# Antibody changes against a DUF6457 protein

The target is a DUF6457 domain-containing protein from Nocardioidaceae, or possibly one domain of it.

Target sequence: MNLQQWTDEVRAALDIEVEPDLRAILDTARDVAHGVERPAAPVTAFLIGYAAGVRGGSVRDIEDVDAAVRNLVPTPPADDA

Starting antibody Fv, with each chain numbered sequentially: VH: QVKLVESGGGVVQPGRSLRLSCEASGFSFSYYLMHWVRQAPGKGLEWVAVIMLGEDEKYYADSVKGRFTISRDNSKNTVFMQMDSLRAEDTAVYYCHRPSYYNRNVAAYWGQGTLVTVSS VL: DIQMTQSPSTLSASVGDRVTITCRASQFTHFPLAWYQQKPGKAPKLLIYKADELESGVPSRFSGSGSETHFTLTISSLQPDDVATYYCQEDDYGLLTFGQGTKVEIK

Backbone model:
Amino acid sequence: MNLQQWTDEVRAALDIEVEPDLRAILDTARDVAHGVERPAAPVTAFLIGYAAGVRGGSVRDIEDVDAAVRNLVPTPPADDA
Amino acid sequence: QVKLVESGGGVVQPGRSLRLSCEASGFSFSYYLMHWVRQAPGKGLEWVAVIMLGEDEKYYADSVKGRFTISRDNSKNTVFMQMDSLRAEDTAVYYCHRPSYYNRNVAAYWGQGTLVTVSS
Amino acid sequence: DIQMTQSPSTLSASVGDRVTITCRASQFTHFPLAWYQQKPGKAPKLLIYKADELESGVPSRFSGSGSETHFTLTISSLQPDDVATYYCQEDDYGLLTFGQGTKVEIK
Repeated sequence: MNLQQWTDEVRAALDIEVEPDLRAILDTARDVAHGVERPAAPVTAFLIGYAAGVRGGSVRDIEDVDAAVRNLVPTPPADDA
Repeated sequence: QVKLVESGGGVVQPGRSLRLSCEASGFSFSYYLMHWVRQAPGKGLEWVAVIMLGEDEKYYADSVKGRFTISRDNSKNTVFMQMDSLRAEDTAVYYCHRPSYYNRNVAAYWGQGTLVTVSS
Repeated sequence: DIQMTQSPSTLSASVGDRVTITCRASQFTHFPLAWYQQKPGKAPKLLIYKADELESGVPSRFSGSGSETHFTLTISSLQPDDVATYYCQEDDYGLLTFGQGTKVEIK
């Protein structure tokens, strides 16, 4: 079983109609793991889902919450010239 | 200019210890994961260890767990590796490596390496 | 957990040939894949990141493609300066895995 099949099974079991952008979720998780710590990645993914759900759970709600979270992750300063 | 300079390699007998250092310059060191990657003579690249942004968050390849300890000192822009209970199979060039953060358009860098030889 | 297998292990080609190196993951990988070039006695040099993005300063004859379990590095017209060993590399949230390498030679 792969990630897409697992996701489809969970969505069916939980009656989730939204089709999540798995690439975007994984990219945010990676940014959090690198910029905060590895265990923070799954915790942050959970918090994004929760916050988006409270807002209505639309694709737009997910994208807005994801963007807000990405802005919290520290960005490295540019390398010295 | 990003620069990574390894030191501390040498020739030692099995069972002995060595401590490697990597001095970093040209970037905001505390924002980056740092790796050790090794390469045995005539062989491919093998990941050894990573230290995350937090000085206490570390991960190791199975081949070195319990024997090697990675650490960092952000005030000195330096990453270390304490290598205990050295074995012949640990013979390699050890590279210090700053990874690419592809979502942040951040380039990867490598030092020139330091040679560790473990032999009788 | 993920093993990266490159093929071929050694490749001989003529100057001007199109060269393709493959990297296969033992499991579906969702992590960015990089390609490194290493010349004897030198540290590795990043060529490709995110499977298909060219690093700054790398000649345009290099390209990468693929996703999931199958990735390729292509040199559209092999040059003498491209004689090296090439490695694919996967990054599992800071845990790295390298392919075993592909040595490219000129006939």

All structures here are computed, and every effect on binding is judged from those models rather than measured.

## Around target R30 and G35

Swapping in light D91I is predicted to leave the antibody a weaker binder of the target. In the starting design, light D91 in CDR-L3 forms a salt bridge with target R30, a helix residue. Isoleucine has no charge to offer the arginine, and the candidate cannot be placed reliably on the target. Losing the charge pair is a likely cause, and the aspartate stays.

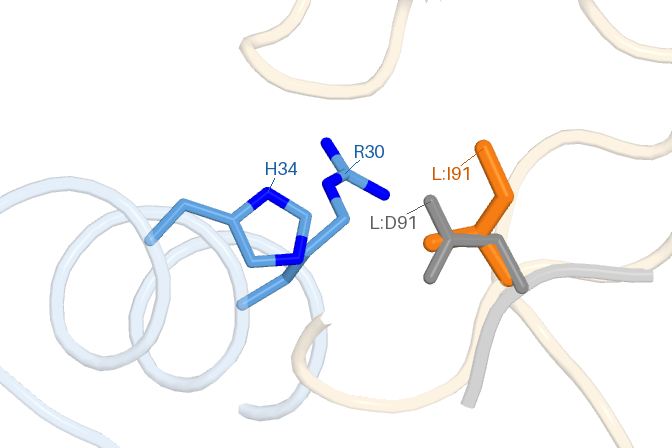
Light D91I beside target R30 and H34, with the old side chain in gray, the new one in orange and target residues in blue. Only one of the repeated predictions is pictured each time, with dashes for its possible hydrogen bonds; the description keeps to bonds found in a majority of the models.

Binding-wise, the candidate with heavy F27L and heavy L53N is predicted to be impaired. Heavy F27 in CDR-H1 only grazes target D79 and D80, while heavy L53 in CDR-H2 rests against target G35. The changes shrink the first side chain and make the second polar. No dependable model of the complex emerges, so neither change can be singled out, and both are dropped.

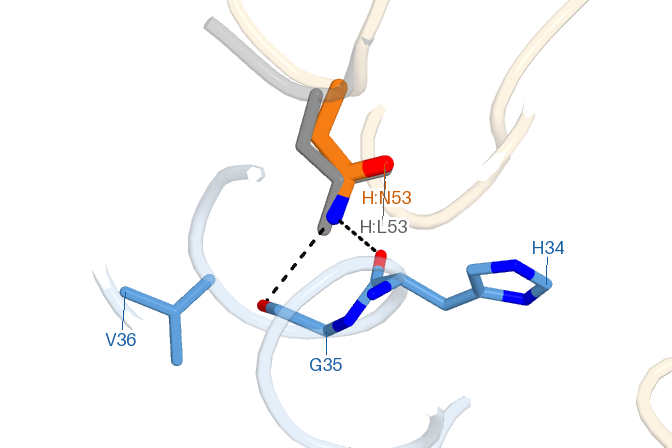
Heavy L53N near target H34, G35 and V36.

Relative to the best design so far, still the starting one, heavy G26D with heavy L53Y weakens the predicted association. Heavy G26 makes a backbone-to-backbone hydrogen bond with target D80. An aspartate there would restrict the backbone and bring negative charge toward an acidic tail, while tyrosine at heavy 53 would need more room beside target G35. Either could hurt, but the placement is too uncertain to tell, and neither is kept.

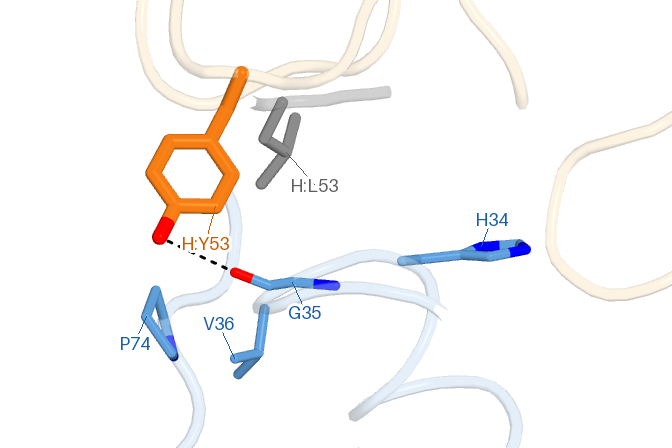
Heavy L53Y near target H34, G35, V36 and P74.

With heavy L53S and heavy Y102F, affinity for the target will probably decrease. Heavy Y102 in CDR-H3 hydrogen-bonds to target D27 and lies against target R30. Phenylalanine keeps the ring but lacks the hydroxyl, and serine offers target G35 much less surface than leucine does. The model again finds no convincing binding arrangement, leaving the cause open and the starting design in place.

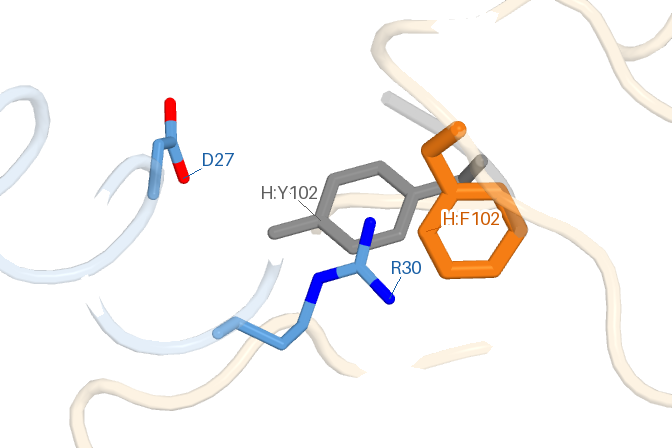
Heavy Y102F beside target D27 and R30.

If light D91L is made, the antibody is expected to bind the target worse. Leucine, like isoleucine, cannot form the salt bridge with target R30, and this complex is also poorly defined. Both hydrophobic replacements have now been tested alone with the same result, which suggests that the carboxylate matters here. Light D91 is retained.

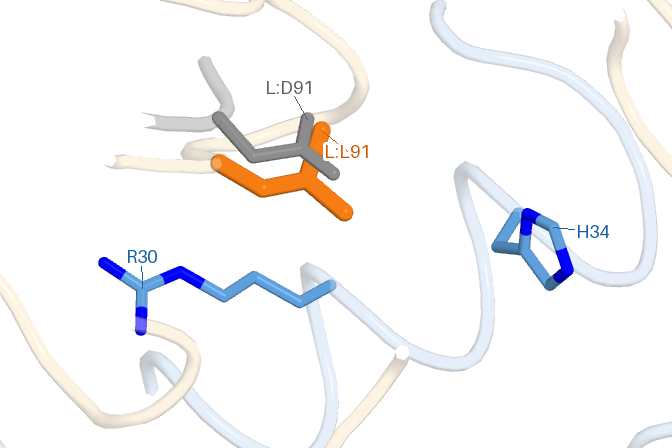
Light D91L beside target R30 and H34.

Swapping in heavy L53R and heavy Y102N should, by the models, make a stronger binder. Heavy R53 keeps the contact with target G35, adds a hydrogen bond to its backbone and reaches target P74. Arginine's long chain and polar tip plausibly suit a glycine, whose backbone has no side chain to shield it. Heavy N102 gives up the tyrosine's contacts with target D27 and R30 and sits against target H34 instead, so the D27 hydrogen bond appears dispensable. Heavy Y101 also gains a hydrogen bond to the backbone of target P74. The credit cannot be divided, and both changes enter the best design so far.

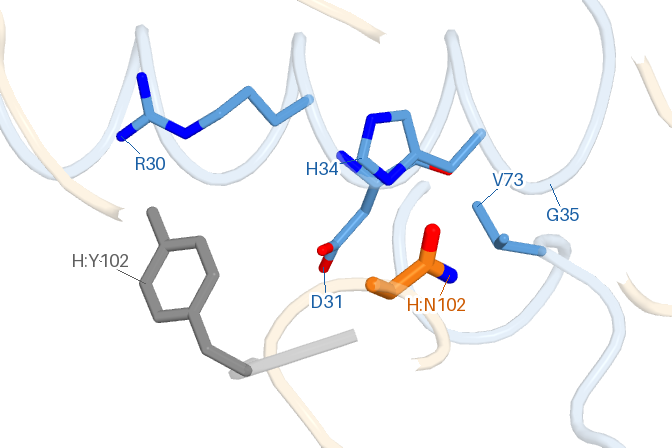
Heavy Y102N near target R30, D31, H34 and G35, with the old binder laid onto the new pose.

## Along the target helix and at P76

Binding-wise, the candidate with heavy Y32F and light G94K is predicted to be severely impaired. Heavy Y32 in CDR-H1 lies against target P76, and the backbone of light G94 in CDR-L3 hydrogen-bonds to target H34. Phenylalanine removes only a hydroxyl, whereas lysine puts bulk and positive charge into a loop that meets target R30 and R38. That makes the lysine a reasonable suspect, but the changes are not tested apart and no trustworthy complex is obtained. Both are discarded.

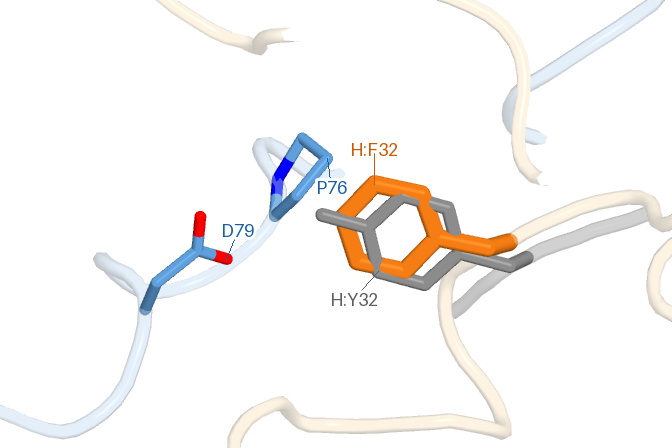
Heavy Y32F beside target P76 and D79.

Relative to the best design so far, heavy N102Y with light P32D leaves the modelled association about the same. The restored tyrosine trades the asparagine's contact with target H34 for one with target R30. In CDR-L1, light D32 keeps the proline's contact with that arginine and adds a salt bridge. Elsewhere, the backbone of heavy S100 bonds to target R30, light F31 meets target L26, and heavy R104 still touches target T75 but loses its hydrogen bond there. The two changes may offset each other or may each matter little. The pair is not carried forward.

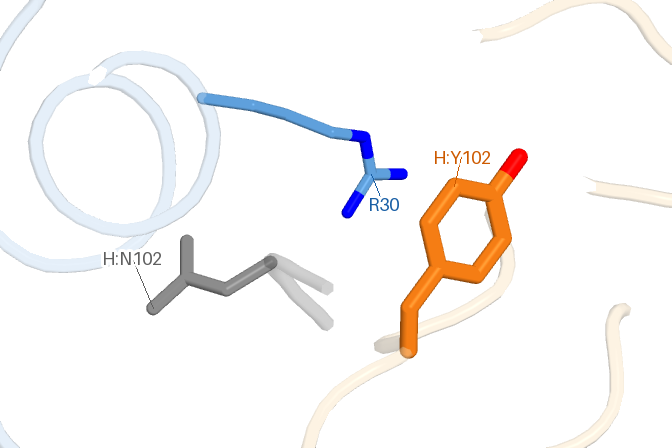
Heavy N102Y beside target R30, with the old binder laid onto the new pose.

With light Y93L, affinity for the target will probably increase. Leucine at this CDR-L3 position touches the same target residues as tyrosine, A29, R30, A33 and R38, and preserves the backbone hydrogen bond to R38. The differences lie elsewhere. Heavy P99 meets target H34, and the backbones of heavy S100 and Y101 bond to target R30, while heavy M52 loses its hold on target R38 and heavy R104 its hydrogen bond to target T75. One interpretation is that the smaller side chain fills the patch over the alanines adequately and lets CDR-H3 settle against the helix. Light L93 joins the best design so far.

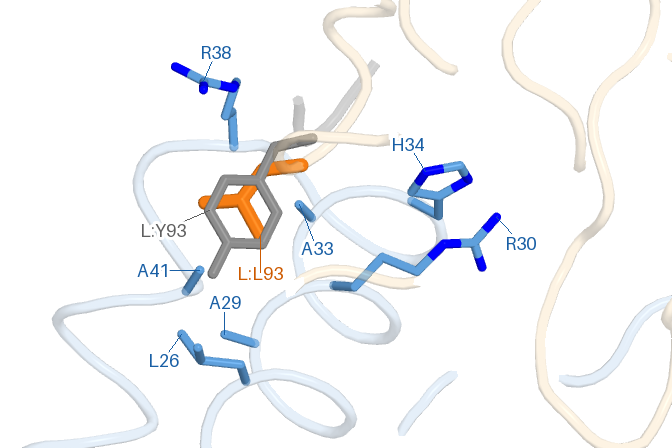
Light Y93L among target L26, A29, R30, A33, H34, R38 and A41.

If heavy M52F and light P32D are made, the antibody is predicted to bind better. Heavy M52 in CDR-H2 by now only brushes target A33 and R38, whereas phenylalanine presses against both. A flat ring is a natural partner for a methyl group and an arginine side chain. Light D32 again adds a salt bridge to target R30, and heavy R53 and E57 pick up contact with target P74 and R38, respectively. Light P32D earlier appeared in a neutral pair, but with a different partner and background, so the gain cannot be assigned to the phenylalanine alone. Both changes are carried forward.

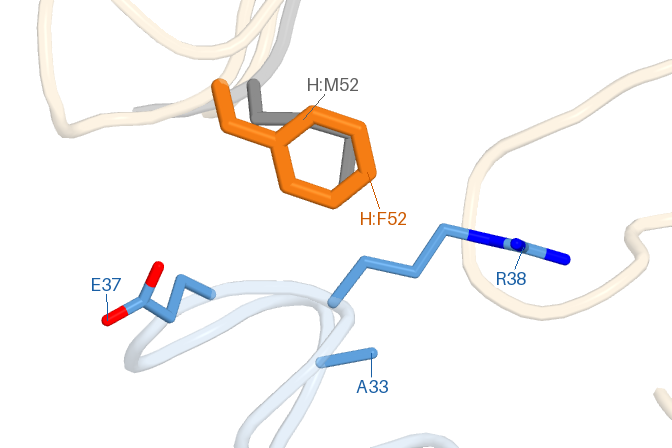
Heavy M52F beside target A33, E37 and R38.

## CDR-H3 and the neighbouring loops

Swapping in heavy N103K is expected to leave an about equally good binder. Heavy N103 bonded to target D31 in the starting design, but it has no persistent contact in the best design so far. Lysine finds none either, despite the acidic target D27 in the vicinity. Light F31 gains contact with target R23, to no evident benefit. A charge without a steady partner seems to add little, and the asparagine stays.

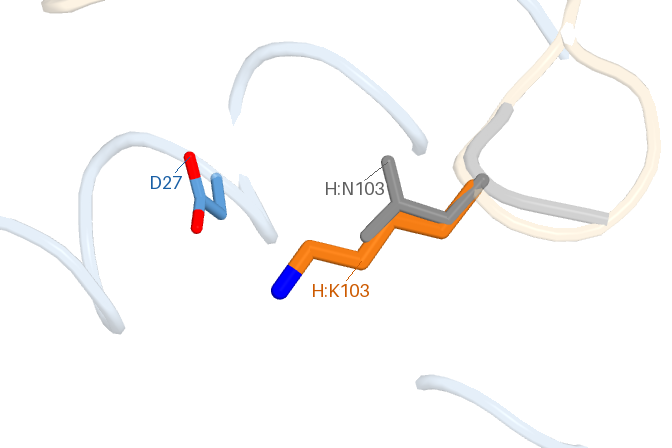
Heavy N103K near target D27.

Binding-wise, the candidate with heavy E57D and heavy N103K is essentially unchanged in the models. Heavy E57 in CDR-H2 lies against target E37 and R38 and hydrogen-bonds to the R38 backbone. The shorter aspartate keeps that bond and loses the close packing, yet its negative charge remains near target E37. The lysine again has no lasting partner. Heavy S100 gains a backbone bond to target H34, while heavy R53 draws away from target P74 and light D32 fits less snugly against target R30. Since heavy N103K was neutral alone, either acid seems tolerated at heavy 57. Neither change is adopted.

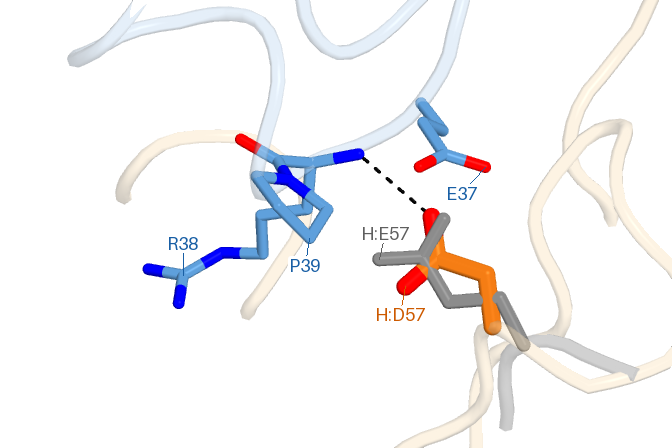
Heavy E57D beside target E37, R38 and P39.

Relative to the best design so far, heavy S100N weakens the computed association. Asparagine keeps the serine's backbone hydrogen bond to target R30 and adds a side-chain bond to the same residue. However, neighbouring heavy Y101 loses its own backbone bond to that arginine and gains contact with target H34. The larger side chain may nudge CDR-H3 out of a better arrangement, so an added hydrogen bond need not be a net gain. Serine is kept.

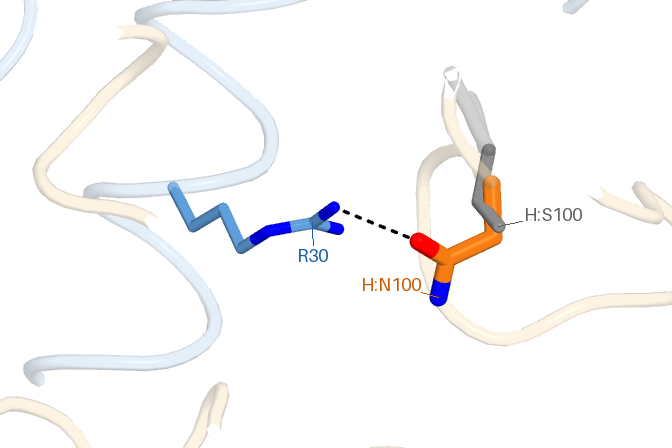
Heavy S100N beside target R30.

With heavy Y101D, affinity for the target will probably fall sharply. Heavy Y101 links the target's helix and tail: its backbone bonds to R30, it lies against G35 and P76, and it hydrogen-bonds to the backbone of P74. Aspartate keeps none of this and puts a negative charge near target D31. Heavy Q1, V2 and G26 also lose their contacts with target A81, D79 and D80. New contacts from heavy R104 to target P76 and from light F31 to target R23 do not compensate. The tyrosine likely helps hold the tail in position, and it stays.

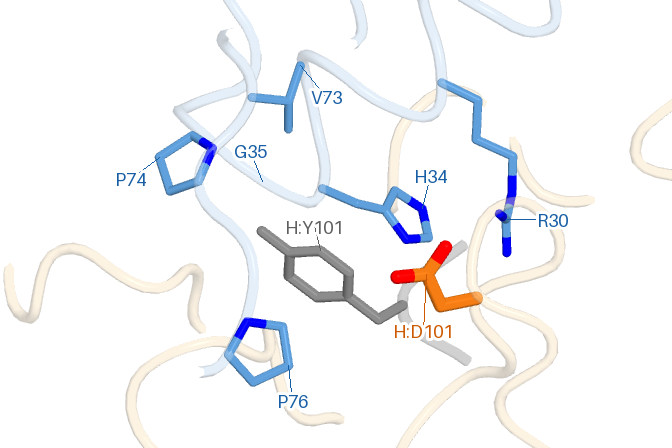
Heavy Y101D among target R30, H34, G35, V73, P74 and P76.

If heavy G54N and light D91E are made, the antibody is predicted to bind worse. Heavy G54 in CDR-H2 has no regular contact, and asparagine only skims target V36 and E37. Light E91 preserves both the aspartate's salt bridge to target R30 and its hydrogen bond to target H34. Further off, heavy F52 leaves target A33, light L93 leaves target A29, and heavy Y101 loses its backbone bond to target R30, although it gains contact with target H34 and heavy N103 meets target D27. The longer acid or the loss of glycine's flexibility may disturb the fit. The candidate cannot distinguish these, and both changes are dropped.

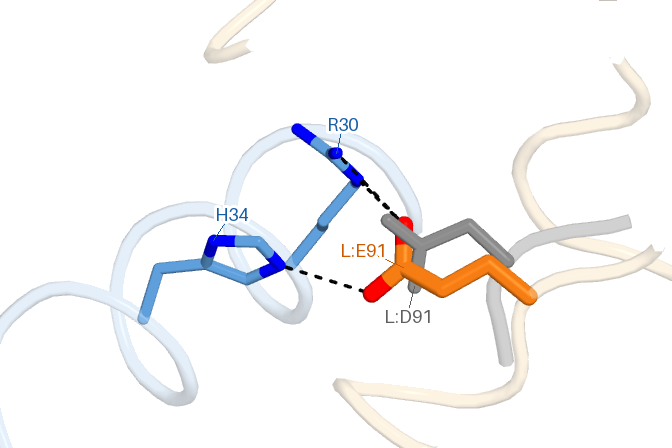
Light D91E beside target R30 and H34.

Swapping in heavy S28A should leave a roughly equal binder in the models. At this CDR-H1 position, serine and alanine both rest against target P77. The hydroxyl appears unnecessary, as expected beside a nonpolar proline ring. With nothing gained, serine remains.

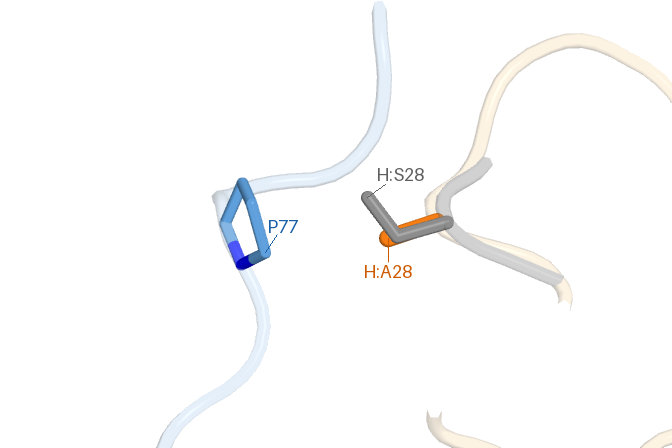
Heavy S28A beside target P77.

## The resulting interface

The best design overall carries heavy M52F, L53R and Y102N with light P32D and Y93L. It is predicted to bind far better than the starting design, and its interface is modelled with confidence.

Final sequence: VH: QVKLVESGGGVVQPGRSLRLSCEASGFSFSYYLMHWVRQAPGKGLEWVAVIFRGEDEKYYADSVKGRFTISRDNSKNTVFMQMDSLRAEDTAVYYCHRPSYNNRNVAAYWGQGTLVTVSS VL: DIQMTQSPSTLSASVGDRVTITCRASQFTHFDLAWYQQKPGKAPKLLIYKADELESGVPSRFSGSGSETHFTLTISSLQPDDVATYYCQEDDLGLLTFGQGTKVEIK

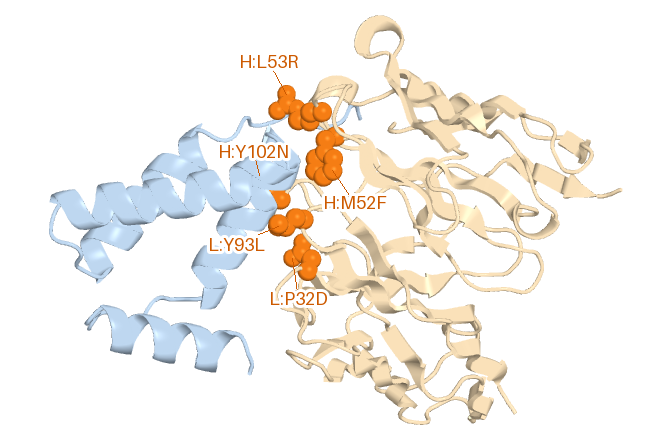
The whole final complex, with the target in pale blue, the binder in pale orange and side chains that differ from the start as orange spheres.

The predictions favor surrounding target R30 with acidic side chains and backbone hydrogen bonds. Aspartates at light 91 and 32 supply the charge, and heavy S100 and Y101 supply the backbone bonds, with serine preferred over asparagine at heavy 100. Nearby, light K50 pairs with target D27, and light D92 with target R38.

Over target A29, A33 and the side chain of R38, the models favor hydrophobic cover, with leucine preferred to tyrosine at light 93. Phenylalanine at heavy 52, arginine at heavy 53 and asparagine at heavy 102 belong to the favored design, though each arrives as half of a pair, as does light D32. The target's proline-rich tail is met by tyrosines at heavy 31, 32 and 101, and its end by heavy Q1, V2, G26 and R98.

Heavy 28, 57 and 103 tolerate the substitutions tried without a predicted gain. The predictions argue against hydrophobic residues at light 91 and, above all, against replacing heavy Y101 with an acid. Less certainly, they favor keeping the glycines at heavy 26, heavy 54 and light 94, each replaced only alongside another change.